Interviewer: A phenylalanine sits among the loops of this site, on a MOSC domain-containing protein from unclassified Nocardioides. The target sequence is: MPQFAFDIADVVDLGDDHEGITLIGPPIGTSGGLEIGDTLLVPTVEGDHTPCECVGFPLVDLGPERASWVRVSVGGVMLDEVLVGARATRQA

The starting 75-residue minibinder is: NRPSLDVFDLDEESLDEVIEIVFSIMDEDGVSDKDKQIFKEKITDAKYNDGVADFEVGNFMVGYFNGILDLYRLA

Here is the predicted structure of the unmutated complex.
Amino acid sequence: MPQFAFDIADVVDLGDDHEGITLIGPPIGTSGGLEIGDTLLVPTVEGDHTPCECVGFPLVDLGPERASWVRVSVGGVMLDEVLVGARATRQA
Amino acid sequence: NRPSLDVFDLDEESLDEVIEIVFSIMDEDGVSDKDKQIFKEKITDAKYNDGVADFEVGNFMVGYFNGILDLYRLA
Repeated sequence: MPQFAFDIADVVDLGDDHEGITLIGPPIGTSGGLEIGDTLLVPTVEGDHTPCECVGFPLVDLGPERASWVRVSVGGVMLDEVLVGARATRQA
Repeated sequence: NRPSLDVFDLDEESLDEVIEIVFSIMDEDGVSDKDKQIFKEKITDAKYNDGVADFEVGNFMVGYFNGILDLYRLA
């Protein structure tokens, strides 16, 4: 199965109505599906990857130029721990 | 079905083949033939004319940008 992956361009906290933190960025080619409960390997500023649970797909308006960018919320990592500019991948 | 995301690169995949895959996904959720035709028309127009799209159809949200189609199952 193709591995779901995207490059993290931004990380946001959408506040009280949204679980976890939200990762945003361009996808990498055709990717396999990602579902609630899947594990995403999130790169951290310490140089490691942290396994995080996919908990939501908030439909944040990113404008027409970024309409296809991934918007996924994850639990198990703090906003300041995520390495922006690095690649997140679904754990098989 | 649980909320999910599928991603398709329409520069590497045939549009007709991707539409067939999306129709199969939509059929699992009971999406109407009318809504499937709306999806086909909008994504075709996005690929060949506008270069971008952002719309809802059935229980899905569709994004298209830079050759990439994102299909979000909303519920």

How do they meet?

Designer: That phenylalanine, target F57, touches binder P3, L5 and Y72. The binder's first strand makes backbone hydrogen bonds to target S31 and L34, while its later strands lie against target L59 and the loop around S68. Every structure and outcome here is computed, not measured.

Interviewer: Take F65→M. The binder's phenylalanine rests on target E65 and R66, with a backbone hydrogen bond to S68.

Designer: A large predicted loss, with no reliable placement of the binder. Flexible methionine may be a poor substitute for a flat ring.

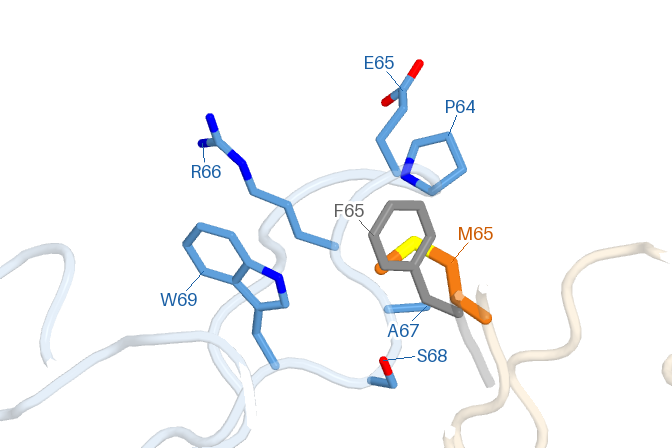
F65→M near target E65, R66 and S68, with the old side chain gray, the new one orange and target residues blue. Here and below, any dashes link polar atoms that lie close in one sampled model; a bond that most other predictions lack is treated as absent in the text.

Interviewer: What about L5→F? The leucine nestles among target F4, F57 and V70.

Designer: It is predicted to be severely damaging, and the binding arrangement becomes uncertain. The ring is probably too bulky for that hydrophobic pocket.

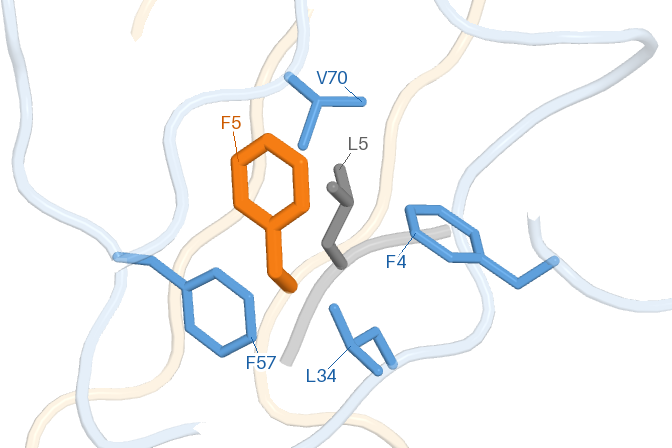
L5→F among target F4, L34, F57 and V70.

Interviewer: And D54→N, where the aspartate only grazes target A67?

Designer: Another large predicted loss, without a trustworthy pose. So faint a contact doesn't explain it.

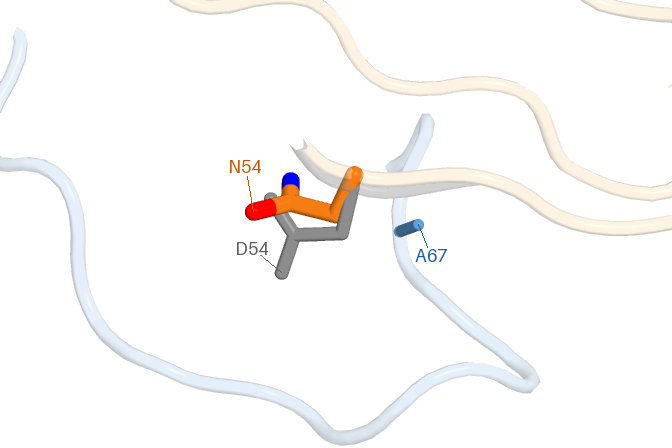
D54→N near target A67, overlaid on the template's pose.

Interviewer: E13→D shortens a loop residue that leans on target T30.

Designer: The predicted loss is large. The aspartate hydrogen-bonds to T30, while binder V52 leaves target P64. Holding the charge closer to the backbone may suit this loop poorly.

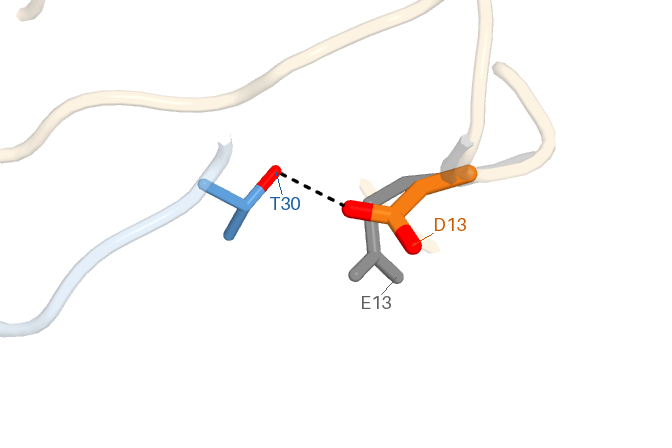
E13→D beside target T30.

Interviewer: Y64→H replaces a tyrosine that just brushes target A67 and S68.

Designer: That is predicted to be very damaging, leaving no dependable pose. The tyrosine might support the binder's own fold, but its contacts offer no explanation.

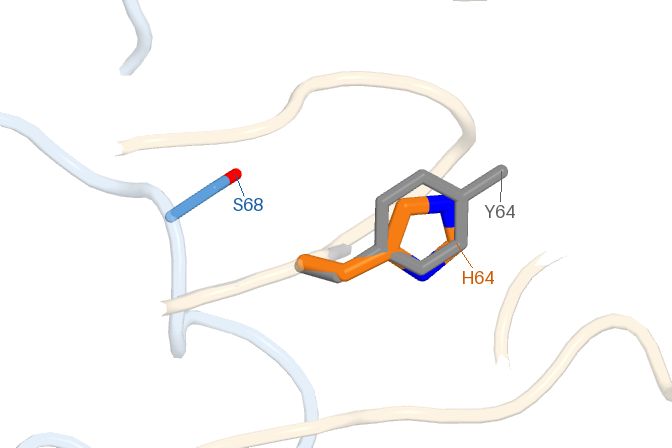
Y64→H near target S68, overlaid on the template's pose.

Interviewer: F65→G removes the side chain lying on target E65 and R66. What happens?

Designer: A large predicted loss, again with the placement in doubt. Glycine offers no packing surface and may loosen the strand.

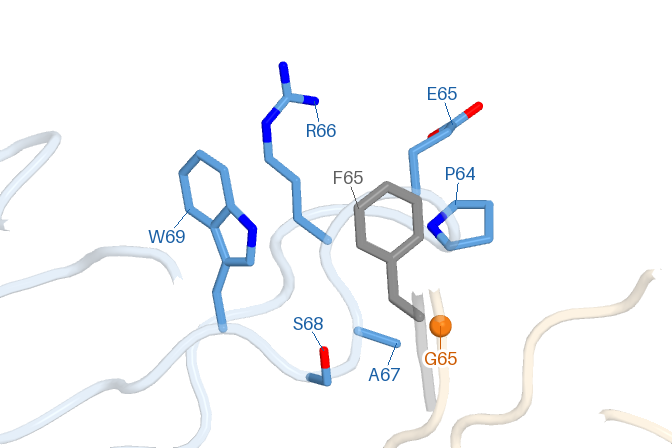
F65→G near target residues P64 to W69, overlaid on the template's pose.

Interviewer: How does E13→I fare, replacing the glutamate against target T30?

Designer: It brings a predicted gain and becomes the template, the design that further mutations build on. Isoleucine hardly touches T30, but binder E12 now hydrogen-bonds to that residue, including its backbone, while binder F65 loses its bond to target S68. Removing one of two adjacent acids may let the other settle.

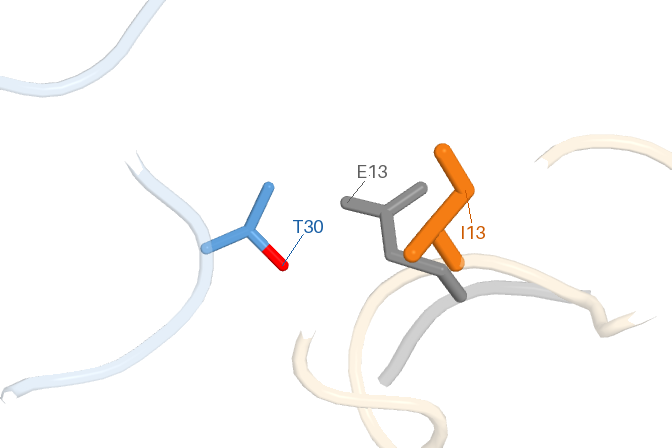
E13→I beside target T30.

Interviewer: In this template, binder F65 rests on target E65. What does F65→L do?

Designer: The variant shows a predicted loss, although leucine reaches both target E65 and R66. With methionine and glycine also falling short, I infer that the aromatic shape matters.

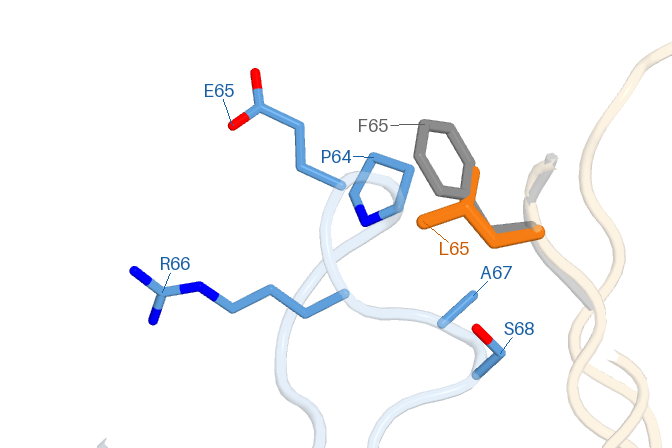
F65→L beside target residues P64 to S68.

Interviewer: D6→W changes an aspartate that hydrogen-bonds to the backbone of target G33.

Designer: This is predicted to be advantageous, and the template now carries E13→I + D6→W. Tryptophan lies on G33, binder I21 meets target M1, and binder L5 slips off target V70. Glycine leaves the backbone exposed, plausibly giving a broad ring somewhere flat to rest.

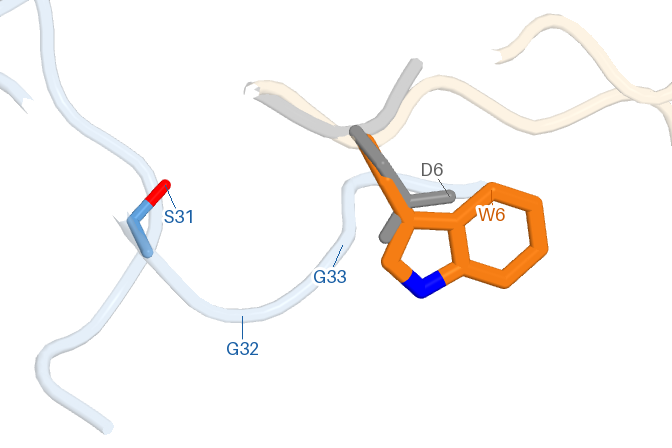
D6→W beside target S31, G32 and G33.

Interviewer: And D70→L? That aspartate makes only glancing contact with target A67 and S68.

Designer: A predicted gain, so it joins the template. Leucine sits against S68, binder L5 regains target V70, and binder V7 reaches target F4. A nonpolar side chain probably covers this loop without the cost of stripping water from a charge.

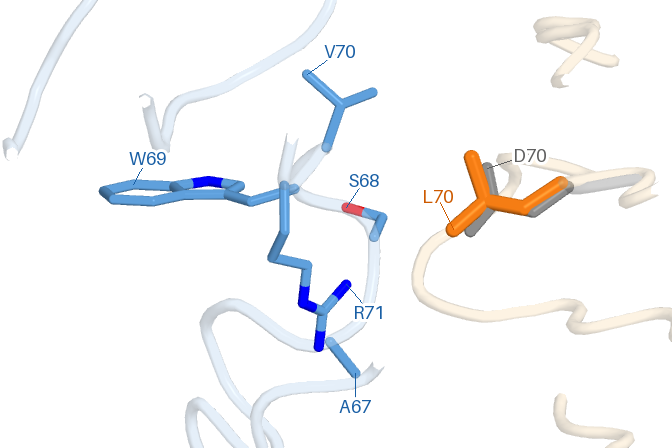
D70→L beside target residues A67 to R71.

Interviewer: Consider L5→I, in the pocket of target F4, F57 and V70.

Designer: It is predicted to be tolerated, with no real change, so leucine stays. Isoleucine keeps those contacts and the backbone bond to target L34. The pocket seems to accept aliphatic side chains of this size.

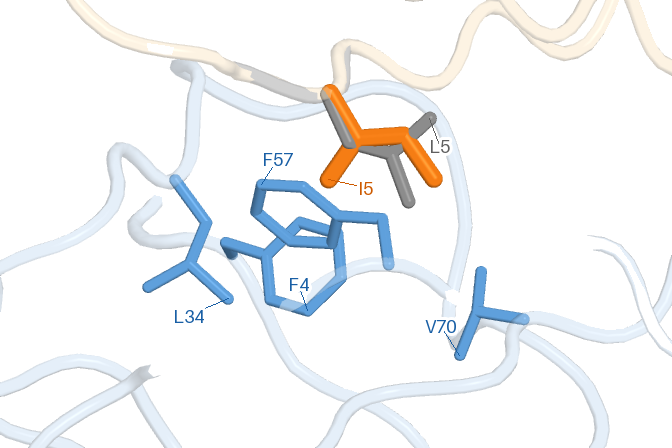
L5→I among target F4, L34, F57 and V70.

Interviewer: S4→V alters a serine lying against target E35.

Designer: There the prediction is a large loss. Valine touches target G33 as well as E35, but binder P3 loses its backbone bond to target I36, and binder R2 its packing on E35. The branched side chain may pry that end out of position.

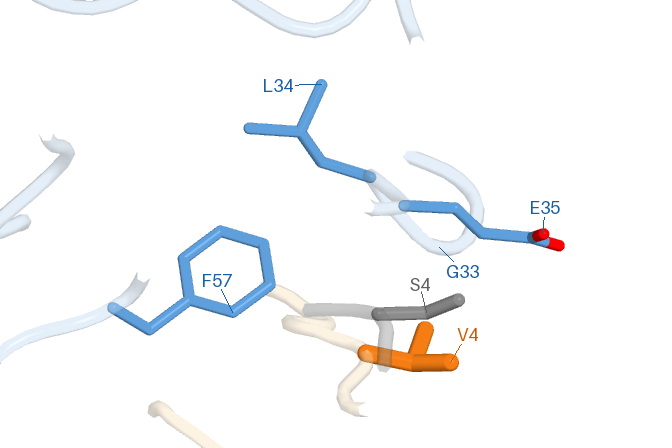
S4→V near target G33, L34, E35 and F57.

Interviewer: What of R2→V? The arginine lies along target E35 and hydrogen-bonds to the backbone of I36.

Designer: It is predicted to be highly damaging. Valine merely touches I36, and binder F65 leaves target A67 and S68. Arginine's reach and positive charge likely suit this acidic edge.

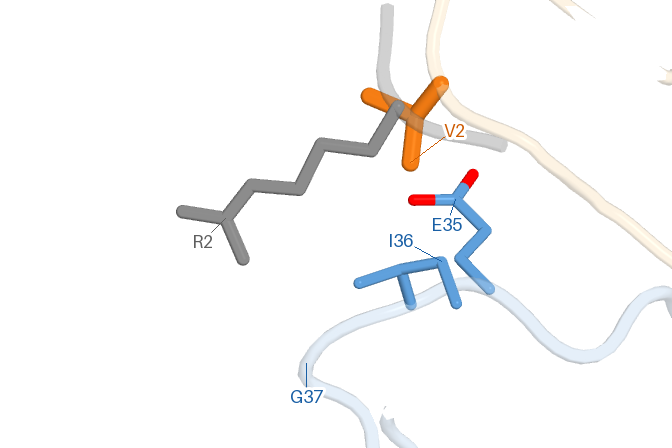
R2→V near target E35, I36 and G37.

Interviewer: L70→N swaps the leucine on target S68 for an amide.

Designer: A predicted loss follows. Asparagine hydrogen-bonds to the backbone of target A67, S68 and W69, yet binder F65 comes away from that loop. As with aspartate, polar groups may be worth less here than nonpolar cover, since they must give up bonds to water.

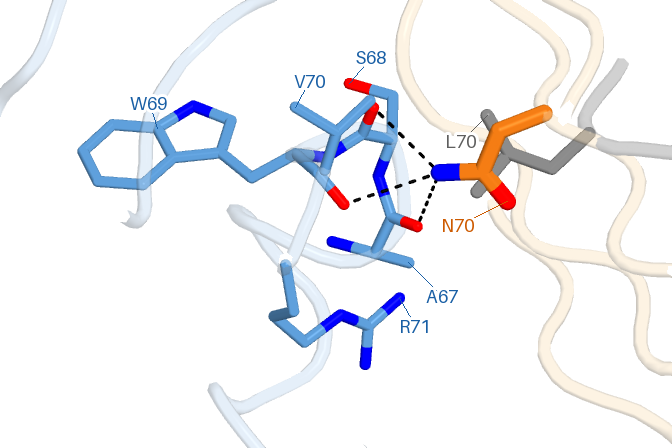
L70→N beside target residues A67 to R71.

Interviewer: And P3→L, where proline touches target I36 and bonds to it backbone to backbone?

Designer: The prediction is essentially unchanged, and proline remains. Leucine keeps both interactions and adds target F57. The backbone bond may matter more than the side chain.

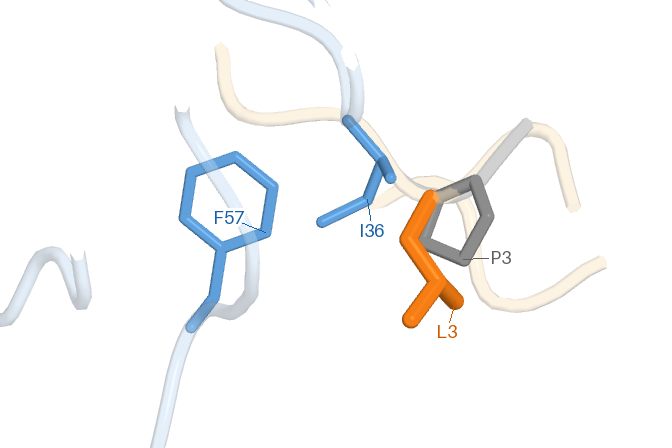
P3→L beside target I36 and F57.

Interviewer: F8→Y adds a hydroxyl to a ring that skims target M1 and T30.

Designer: That is predicted to be neutral. Tyrosine settles on T30 while binder V7 loses target F4, perhaps an even trade.

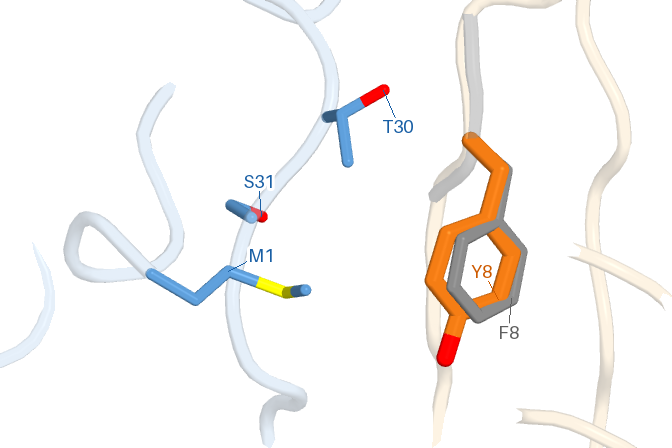
F8→Y near target M1, T30 and S31.

Interviewer: What if that lightly touching ring becomes aliphatic, with F8→L?

Designer: It is predicted to be tolerated, without benefit, so the template keeps phenylalanine. Leucine scarcely reaches target T30. This position appears peripheral.

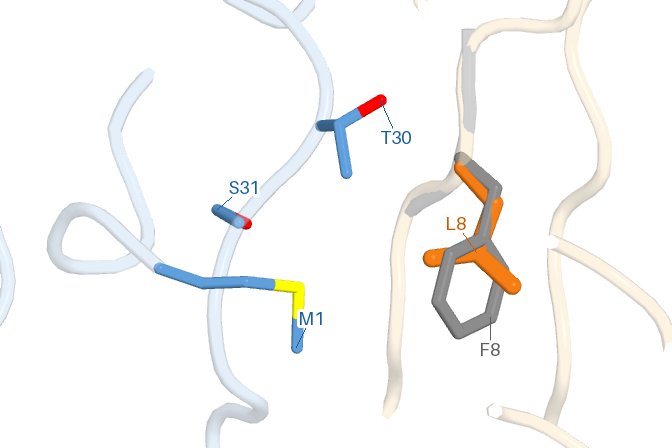
F8→L near target M1, T30 and S31.

Interviewer: V7→T changes a valine that touches target F4 and P27, with a backbone bond to S31.

Designer: The result is a predicted loss. Threonine keeps those contacts and adds hydrogen bonds to target S31 and the backbone of G29, but several contacts elsewhere shift. A hydroxyl probably fits less well than a methyl beside hydrophobic F4 and P27.

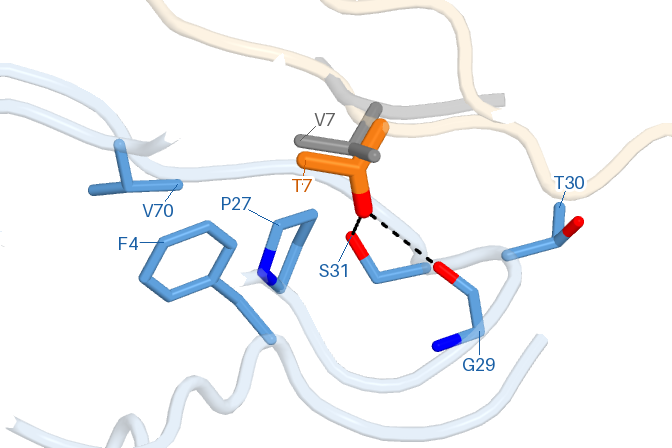
V7→T among target F4, P27, G29, T30, S31 and V70.

Interviewer: Which design comes out best?

Designer: The one with E13→I + D6→W + D70→L, a large predicted gain over the start, with a confidently modelled interface. Its sequence is: NRPSLWVFDLDEISLDEVIEIVFSIMDEDGVSDKDKQIFKEKITDAKYNDGVADFEVGNFMVGYFNGILLLYRLA

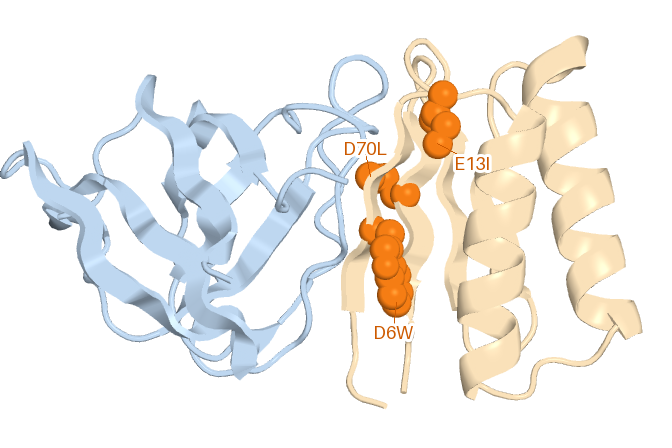
The final complex, target pale blue and binder pale orange, with side chains that differ from the start as orange spheres.

Interviewer: So what does this target want from a binder?

Designer: The predictions favor a first strand held by backbone bonds to target S31, L34 and I36. Along it, they favor arginine at binder position 2 and a small serine at 4 beside target E35, leucine or isoleucine at 5 in the F4, F57 and V70 pocket, tryptophan at 6 over G33, and valine at 7. Isoleucine does better than an acid at 13, with binder E12 bonding to target T30.

Against the target's S68 loop, they favor phenylalanine at binder position 65 and leucine at 70. Binder Y72 covers target F57 and L59, though no variant tests it. Binder positions 3 and 8 allow some freedom.

The predictions argue against a ring at 5, valine at 2 or 4, and casual changes to binder D54 or Y64, however light their contacts. They also caution against chasing hydrogen bonds: the polar replacements at 7, 13 and 70 all add them, and all bring predicted losses.